# Mutating a nanobody against a HigA-family antidote protein

The starting design is a nanobody modelled against an addiction module antidote protein of the HigA family. It sits on a largely helical surface, held by CDR2 and CDR3.

Target sequence: MKNGMRPIHPGEILREDYLAPLEMSANALAKAIGVTPARINEIVREERGITADTALRLAKYFGGNAKFWLNLQTTYELRLAETQDTHFLDKIMPLAFS

Starting nanobody: QVQLVESGGGMVQPGGSLRLSCAASGFTFSKHAMSWVRRAPGKGPEWVSSILRYEDYTLYADSVKGRFTISRDNAKNTLYLQMNSLKPEDTALYYCAKMKVPGVLKGGDWGQGTQVTVSS

Backbone model:
Amino acid sequence: MKNGMRPIHPGEILREDYLAPLEMSANALAKAIGVTPARINEIVREERGITADTALRLAKYFGGNAKFWLNLQTTYELRLAETQDTHFLDKIMPLAFS
Amino acid sequence: QVQLVESGGGMVQPGGSLRLSCAASGFTFSKHAMSWVRRAPGKGPEWVSSILRYEDYTLYADSVKGRFTISRDNAKNTLYLQMNSLKPEDTALYYCAKMKVPGVLKGGDWGQGTQVTVSS
């Protein structure tokens, strides 16, 4: 399916779908999951991605599973790349398999 | 104010399928994450699945992953749960919920539930 939706950074999901409804600050979350405030603040400002370590901590604290967070990151990276000029892909010849 | 009305429950044999629906009103449905929660006999509430404001962002409990599919129709203010390959362990009262956050049971608005019974 052609995707017309803008790339959505995992930090937007963390900020808008988790922290805001809970009235929780990034600093409070960082303390709760044992990471630096800088890590969480950079994520919610959409300046840092979600690593496996962060995904495990978020899944432990909020519930669900770490793969959810990693899938958000992967989806963002792919959608971001797709919104950029991908003309270079036209030069790649698919491997013929007959 | 918030109203959540579940439907589609019933009795089904193991391996069968059911589709649950939840009609939502009293809030802007398209701006909120929605969840299914179930309560099995003699057990506390168990989060089953959530869907974010974006229709392709879904979460599942390990116990239902690959068998259940959550979806939403924002134009109809309706949440769905397609349940396939049902097991006796899936027997529960299933609630539609407007949770504060996906997968967190505290602080949500819940419907009255629809009973799902998986039995021979």

Numbering runs sequentially along each chain and follows no antibody scheme. All structures and outcomes here reflect a computed view of the interface, and none is a laboratory measurement.

In CDR2, binder R53 and D56 form salt bridges with target D17 and R79, respectively. Binder L52, Y54, Y57 and L59 cover a hydrophobic patch of target M5, I8, I13, F68 and L72, and the tyrosines add hydrogen bonds, Y54 to target E12 and Y57 to target R79. In CDR3, binder K100, V101, P102 and V104 rest against target Y18, P21, L22 and F62. Each candidate is built on the incumbent, the best design so far, and compared with it.

## Candidate 1: L52H

Following L52H, predicted binding to the target is sharply reduced. Binder L52 lies against target I13 and F68, whereas the histidine variant cannot be placed reliably. A polar ring is plausibly a poor substitute for leucine beside these nonpolar side chains. The starting design remains the incumbent.

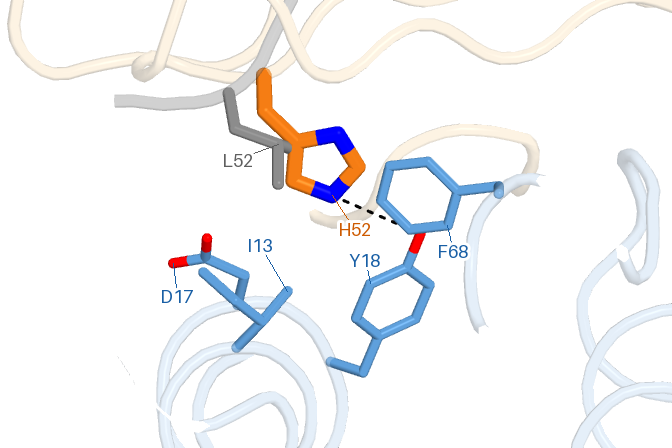
L52H near target I13, D17, Y18 and F68, with the old side chain gray, the new one orange and target residues blue. Here and below, any dashes link polar atoms that lie close in one sampled model; the text goes by what most predictions agree on, which may be fewer bonds.

## Candidate 2: D56E/Y57M

The modelled interaction between the target and the D56E/Y57M variant benefits, and both mutations carry forward. Binder E56 keeps the salt bridge to target R79 with a longer side chain. Binder M57 gives up tyrosine's hydrogen bond to that arginine but touches target I8 and I13 as well as L72. Nearby, binder R53 gains a salt bridge to target E12, while binder L52 leaves target I13. Flexible methionine may fit the patch better, though neither mutation is tested alone.

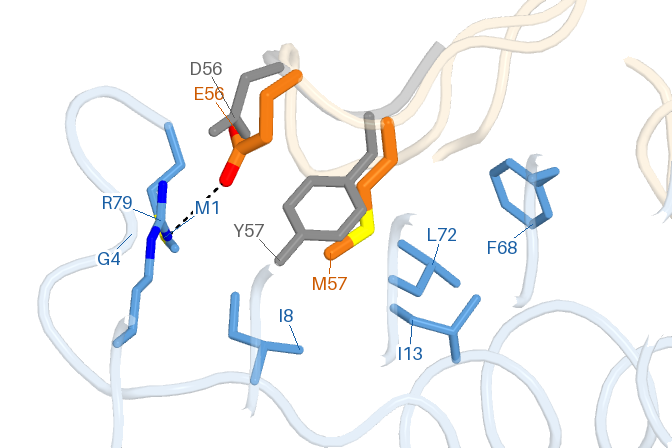
D56E/Y57M with target I8, I13, F68, L72 and R79.

## Candidate 3: V101N

With V101N, this binder is predicted to hold the target far more loosely. Binder V101 in CDR3 nestles against target Y18 and L22, and with asparagine no dependable binding arrangement emerges. The likely cost is burying a polar amide on a mostly nonpolar surface. The mutation is dropped.

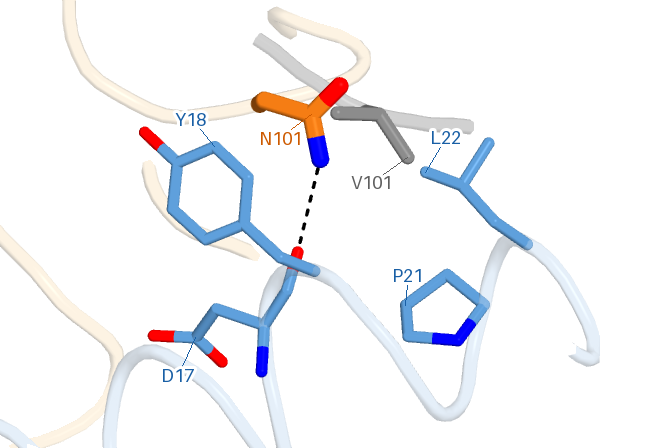
V101N beside target D17, Y18, P21 and L22.

## Candidate 4: V101A

Following V101A, computed binding is enhanced, and the incumbent becomes D56E/Y57M/V101A. Alanine retains valine's contacts with target Y18 and L22. Binder L52 now also meets target D17, and binder V104 reaches target L22. A smaller side chain that stays nonpolar may let the loops settle closer.

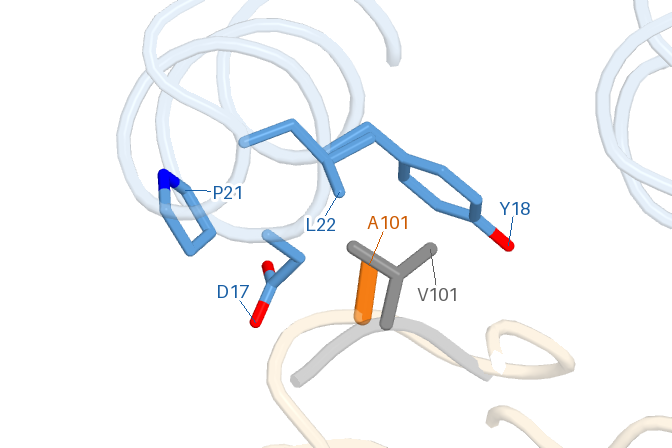
V101A beside target D17, Y18, P21 and L22.

## Candidate 5: A101F

The predicted interaction between the target and the A101F variant suffers, so alanine stays. Phenylalanine touches target F62 in addition to Y18 and L22, but the nanobody shifts. Binder P102 gains contacts with target D17 and F68 and a backbone hydrogen bond to target Y18. Meanwhile, binder L52, M57 and V104 lose target D17, I13 and L22, respectively. The ring seems to gain local contacts at the expense of the overall fit.

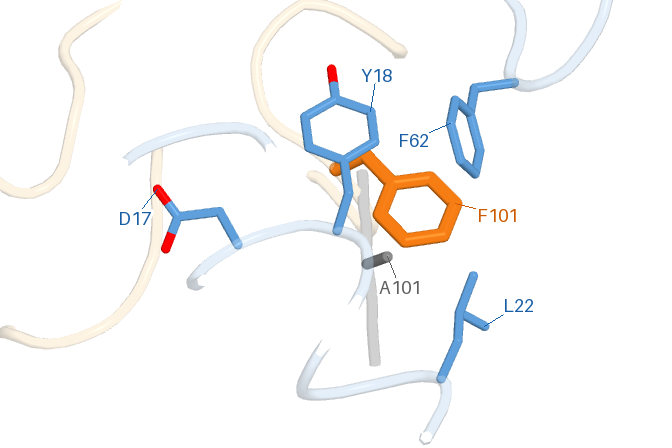
A101F among target D17, Y18, L22 and F62.

## Candidate 6: L52D

With L52D, the nanobody is expected to bind much more loosely, and leucine is retained. In the incumbent, binder L52 lies against target D17, while the variant has no trustworthy placement. Aspartate would put one negative charge beside another and remove nonpolar surface, either of which could explain the loss.

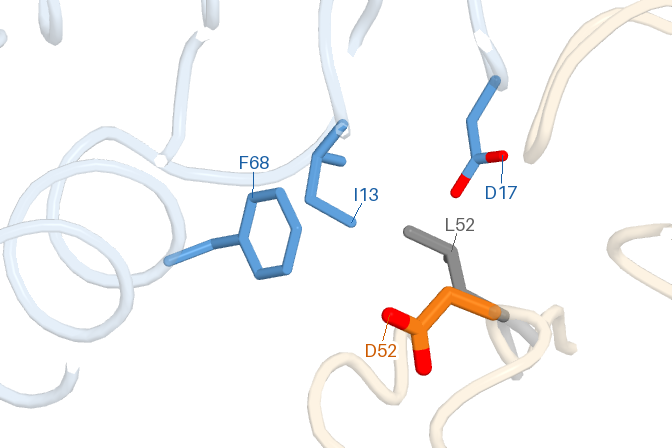
L52D near target I13, D17 and F68.

## Candidate 7: Y54V

Following Y54V, modelled binding falls steeply, and the incumbent stands. Binder Y54 hydrogen-bonds to target R6 and E12 and covers target I8 and I13. Valine, short and without a hydroxyl, keeps only the contact with target I8. Binder R53 picks up target E16, and binder V104 loses target L22. Tyrosine's combination of reach and hydrogen bonding appears important here.

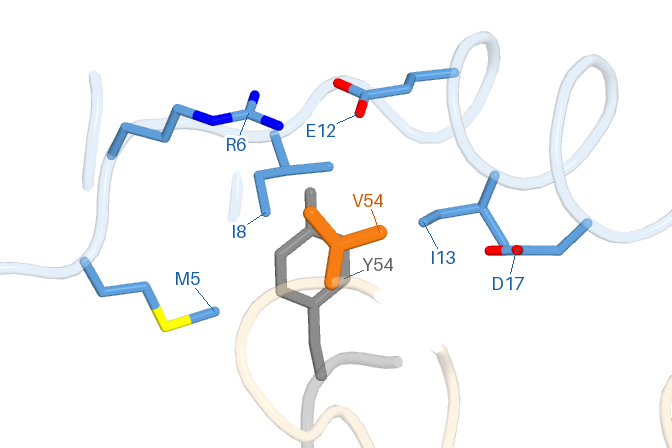
Y54V with target M5, R6, I8, E12, I13 and D17.

## Candidate 8: P102L

The computed interaction between the target and the P102L variant suffers badly, so proline stays. Leucine still touches target Y18, but neighbouring binder A101 loses that contact, while binder L52 regains target I13. These modest changes hardly explain so large a drop. Proline's constrained backbone may help shape CDR3 against the target tyrosine.

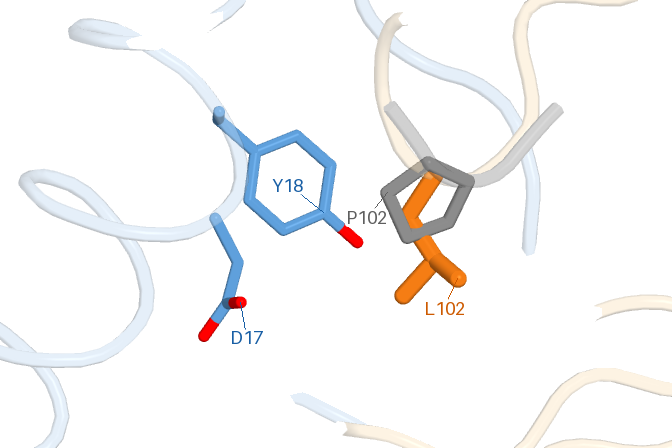
P102L next to target D17 and Y18.

## Candidate 9: R53H

R53H leaves the binder with a far looser predicted hold and is set aside. Binder R53 forms salt bridges with target E12 and D17, whereas histidine only grazes the latter. Binder L52 also loses target D17. Shorter and mostly uncharged at neutral pH, histidine probably cannot serve this acidic pair.

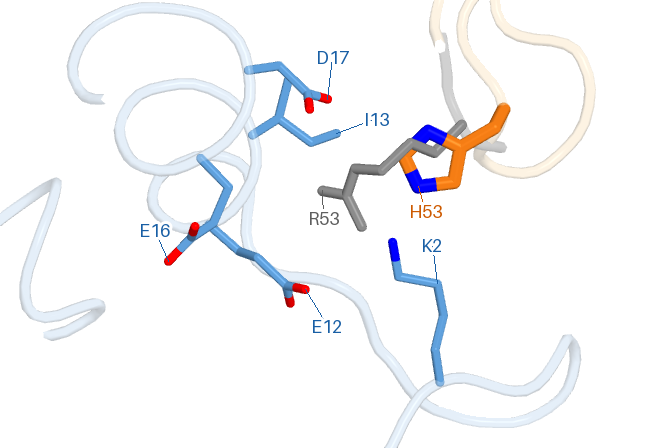
R53H with target E12, I13, E16 and D17.

## Candidate 10: L52V/P102T

Following L52V/P102T, expected binding is greatly reduced, and neither mutation is kept. In the incumbent, binder L52 meets target D17 and binder P102 meets target Y18. The variant's position is too uncertain to assign contacts. Shorter reach in CDR2, a looser CDR3 backbone or both could be responsible.

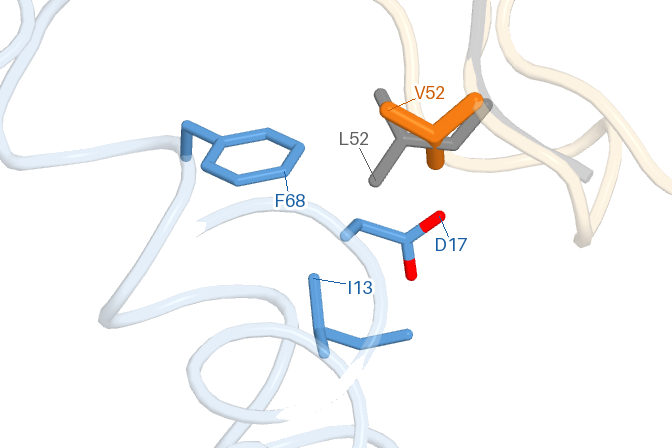
L52V near target I13, D17 and F68, with the variant overlaid on the earlier design's pose.

## Candidate 11: V104L

The modelled interaction between the target and the V104L variant is essentially unaffected, so valine remains. Binder V104 rests on target L22, and leucine merely brushes it despite being larger. That contact seems to contribute little.

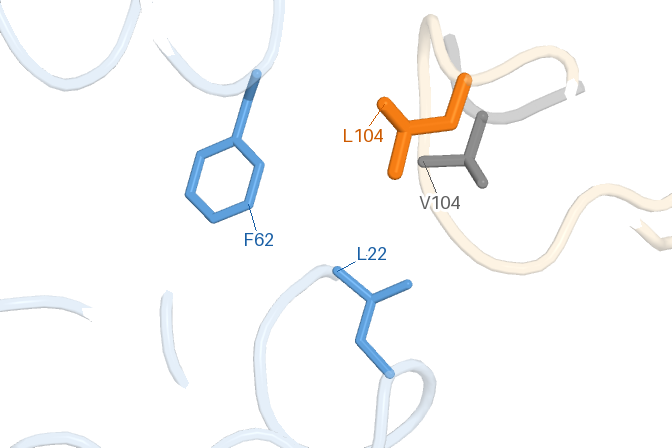
V104L beside target L22 and F62.

## Candidate 12: M57Y/K106E

With M57Y/K106E, the nanobody is predicted to bind more loosely, and the incumbent holds. Binder Y57 keeps methionine's contacts with target I8, I13 and L72 and restores the hydrogen bond to target R79. Binder L52 also regains target I13. CDR3 position 106 makes no lasting contact as either lysine or glutamate. The contacts do not explain the decline, which could stem from the ring, the charge reversal or both.

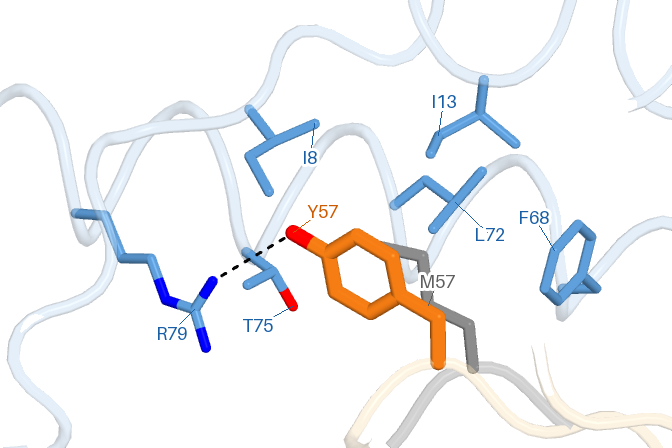
M57Y with target I8, I13, F68, L72, T75 and R79.

## Candidate 13: E56H/M57F

Following E56H/M57F, computed binding is reduced, and the pair is discarded. Binder H56 loses the salt bridge to target R79 and finds no stable partner. Binder F57 keeps target I13 and L72 but misses I8, and binder L52 parts from target D17. The missing charge pair is a plausible cause, but it cannot be separated from the altered packing.

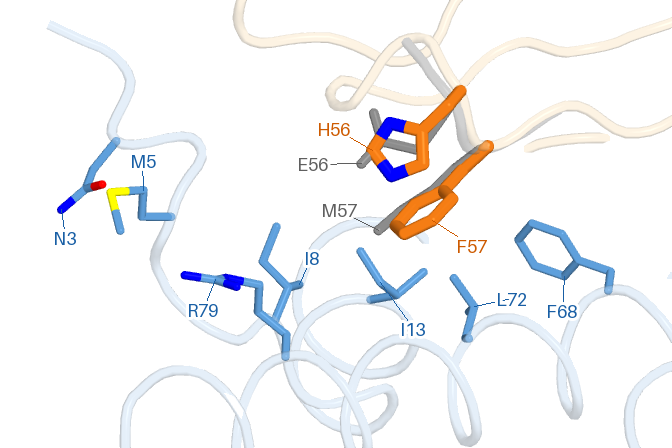
E56H/M57F with target I8, I13, F68, L72 and R79.

## Candidate 14: L59I

The predicted interaction between the target and the L59I variant is about the same, and leucine stays. Both isomers lean on target F68 from CDR2, suggesting that this nonpolar contact tolerates a change in branching.

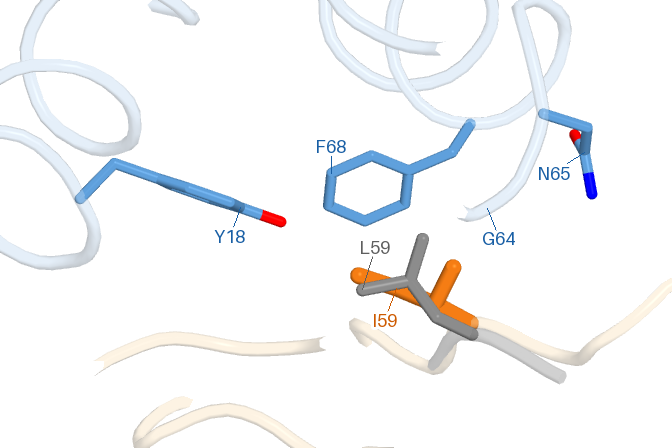
L59I near target Y18, G64, N65 and F68.

## Candidate 15: G103V

With G103V, this binder is expected to grip the target more tightly, and the mutation joins the incumbent. Binder G103 in CDR3 has no persistent contact, while valine lies against target loop residues G63 and G64. These glycines leave their backbone accessible, which probably suits a compact nonpolar side chain. Binder V104 loses target L22, consistent with that contact mattering little.

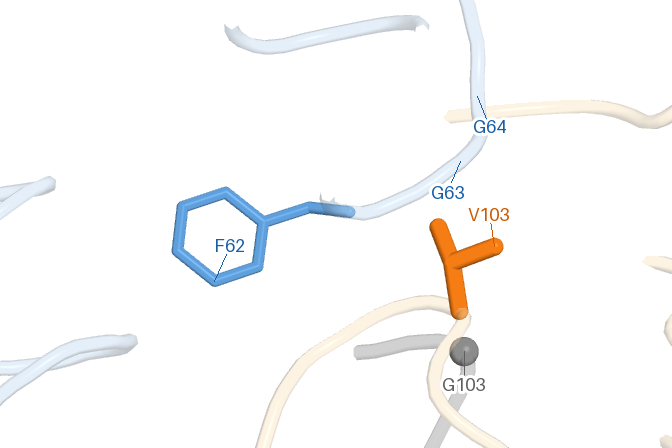
G103V beside target F62, G63 and G64.

## Candidate 16: Y54V on the V103 background

Following Y54V on the updated incumbent, predicted binding again drops sharply, and tyrosine is kept. Valine touches target I8 but loses target I13 and the hydrogen bonds to target R6 and E12. Binder R53 adds packing against target D17. Neither this nor the new CDR3 contact appears to compensate.

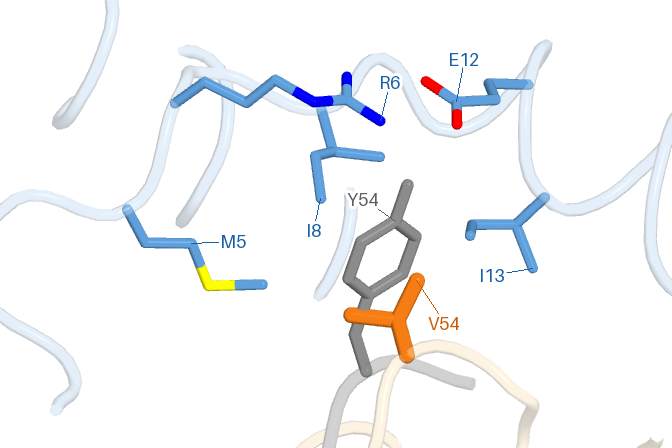
Y54V with target M5, R6, I8, E12 and I13.

## The final design: D56E/Y57M/V101A/G103V

The best design overall carries D56E/Y57M/V101A/G103V. Its predicted binding is far better than that of the starting nanobody, and its interface is modelled with confidence.

Final nanobody: QVQLVESGGGMVQPGGSLRLSCAASGFTFSKHAMSWVRRAPGKGPEWVSSILRYEEMTLYADSVKGRFTISRDNAKNTLYLQMNSLKPEDTALYYCAKMKAPVVLKGGDWGQGTQVTVSS

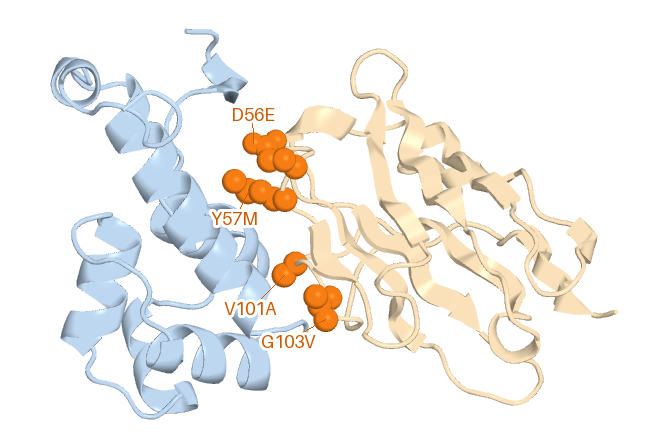
The whole final complex, with the target pale blue, the binder pale orange and the side chains changed by D56E/Y57M/V101A/G103V as orange spheres.

## What this target wants from a binder

In CDR2, the predictions favor complementary charges around a hydrophobic centre. Binder R53 pairs with target E12 and D17, and an acidic residue at binder position 56 pairs with target R79. Binder Y54 supplies both packing and hydrogen bonds, and binder L52 sits against target D17 and F68. Binder M57, favored together with E56, covers target I8, I13 and L72, while leucine or isoleucine serves at binder position 59.

In CDR3, they favor a small nonpolar residue at 101 against target Y18 and L22, proline at 102, and valine at 103 against target G63 and G64. Binder position 104 accepts valine or leucine.

On the binder, the predictions argue against histidine or aspartate at 52, histidine at 53, valine at 54, a polar amide or bulky ring at 101, and leucine at 102. Extra contacts alone are a poor guide, since a larger side chain can add them while weakening the modelled fit as a whole.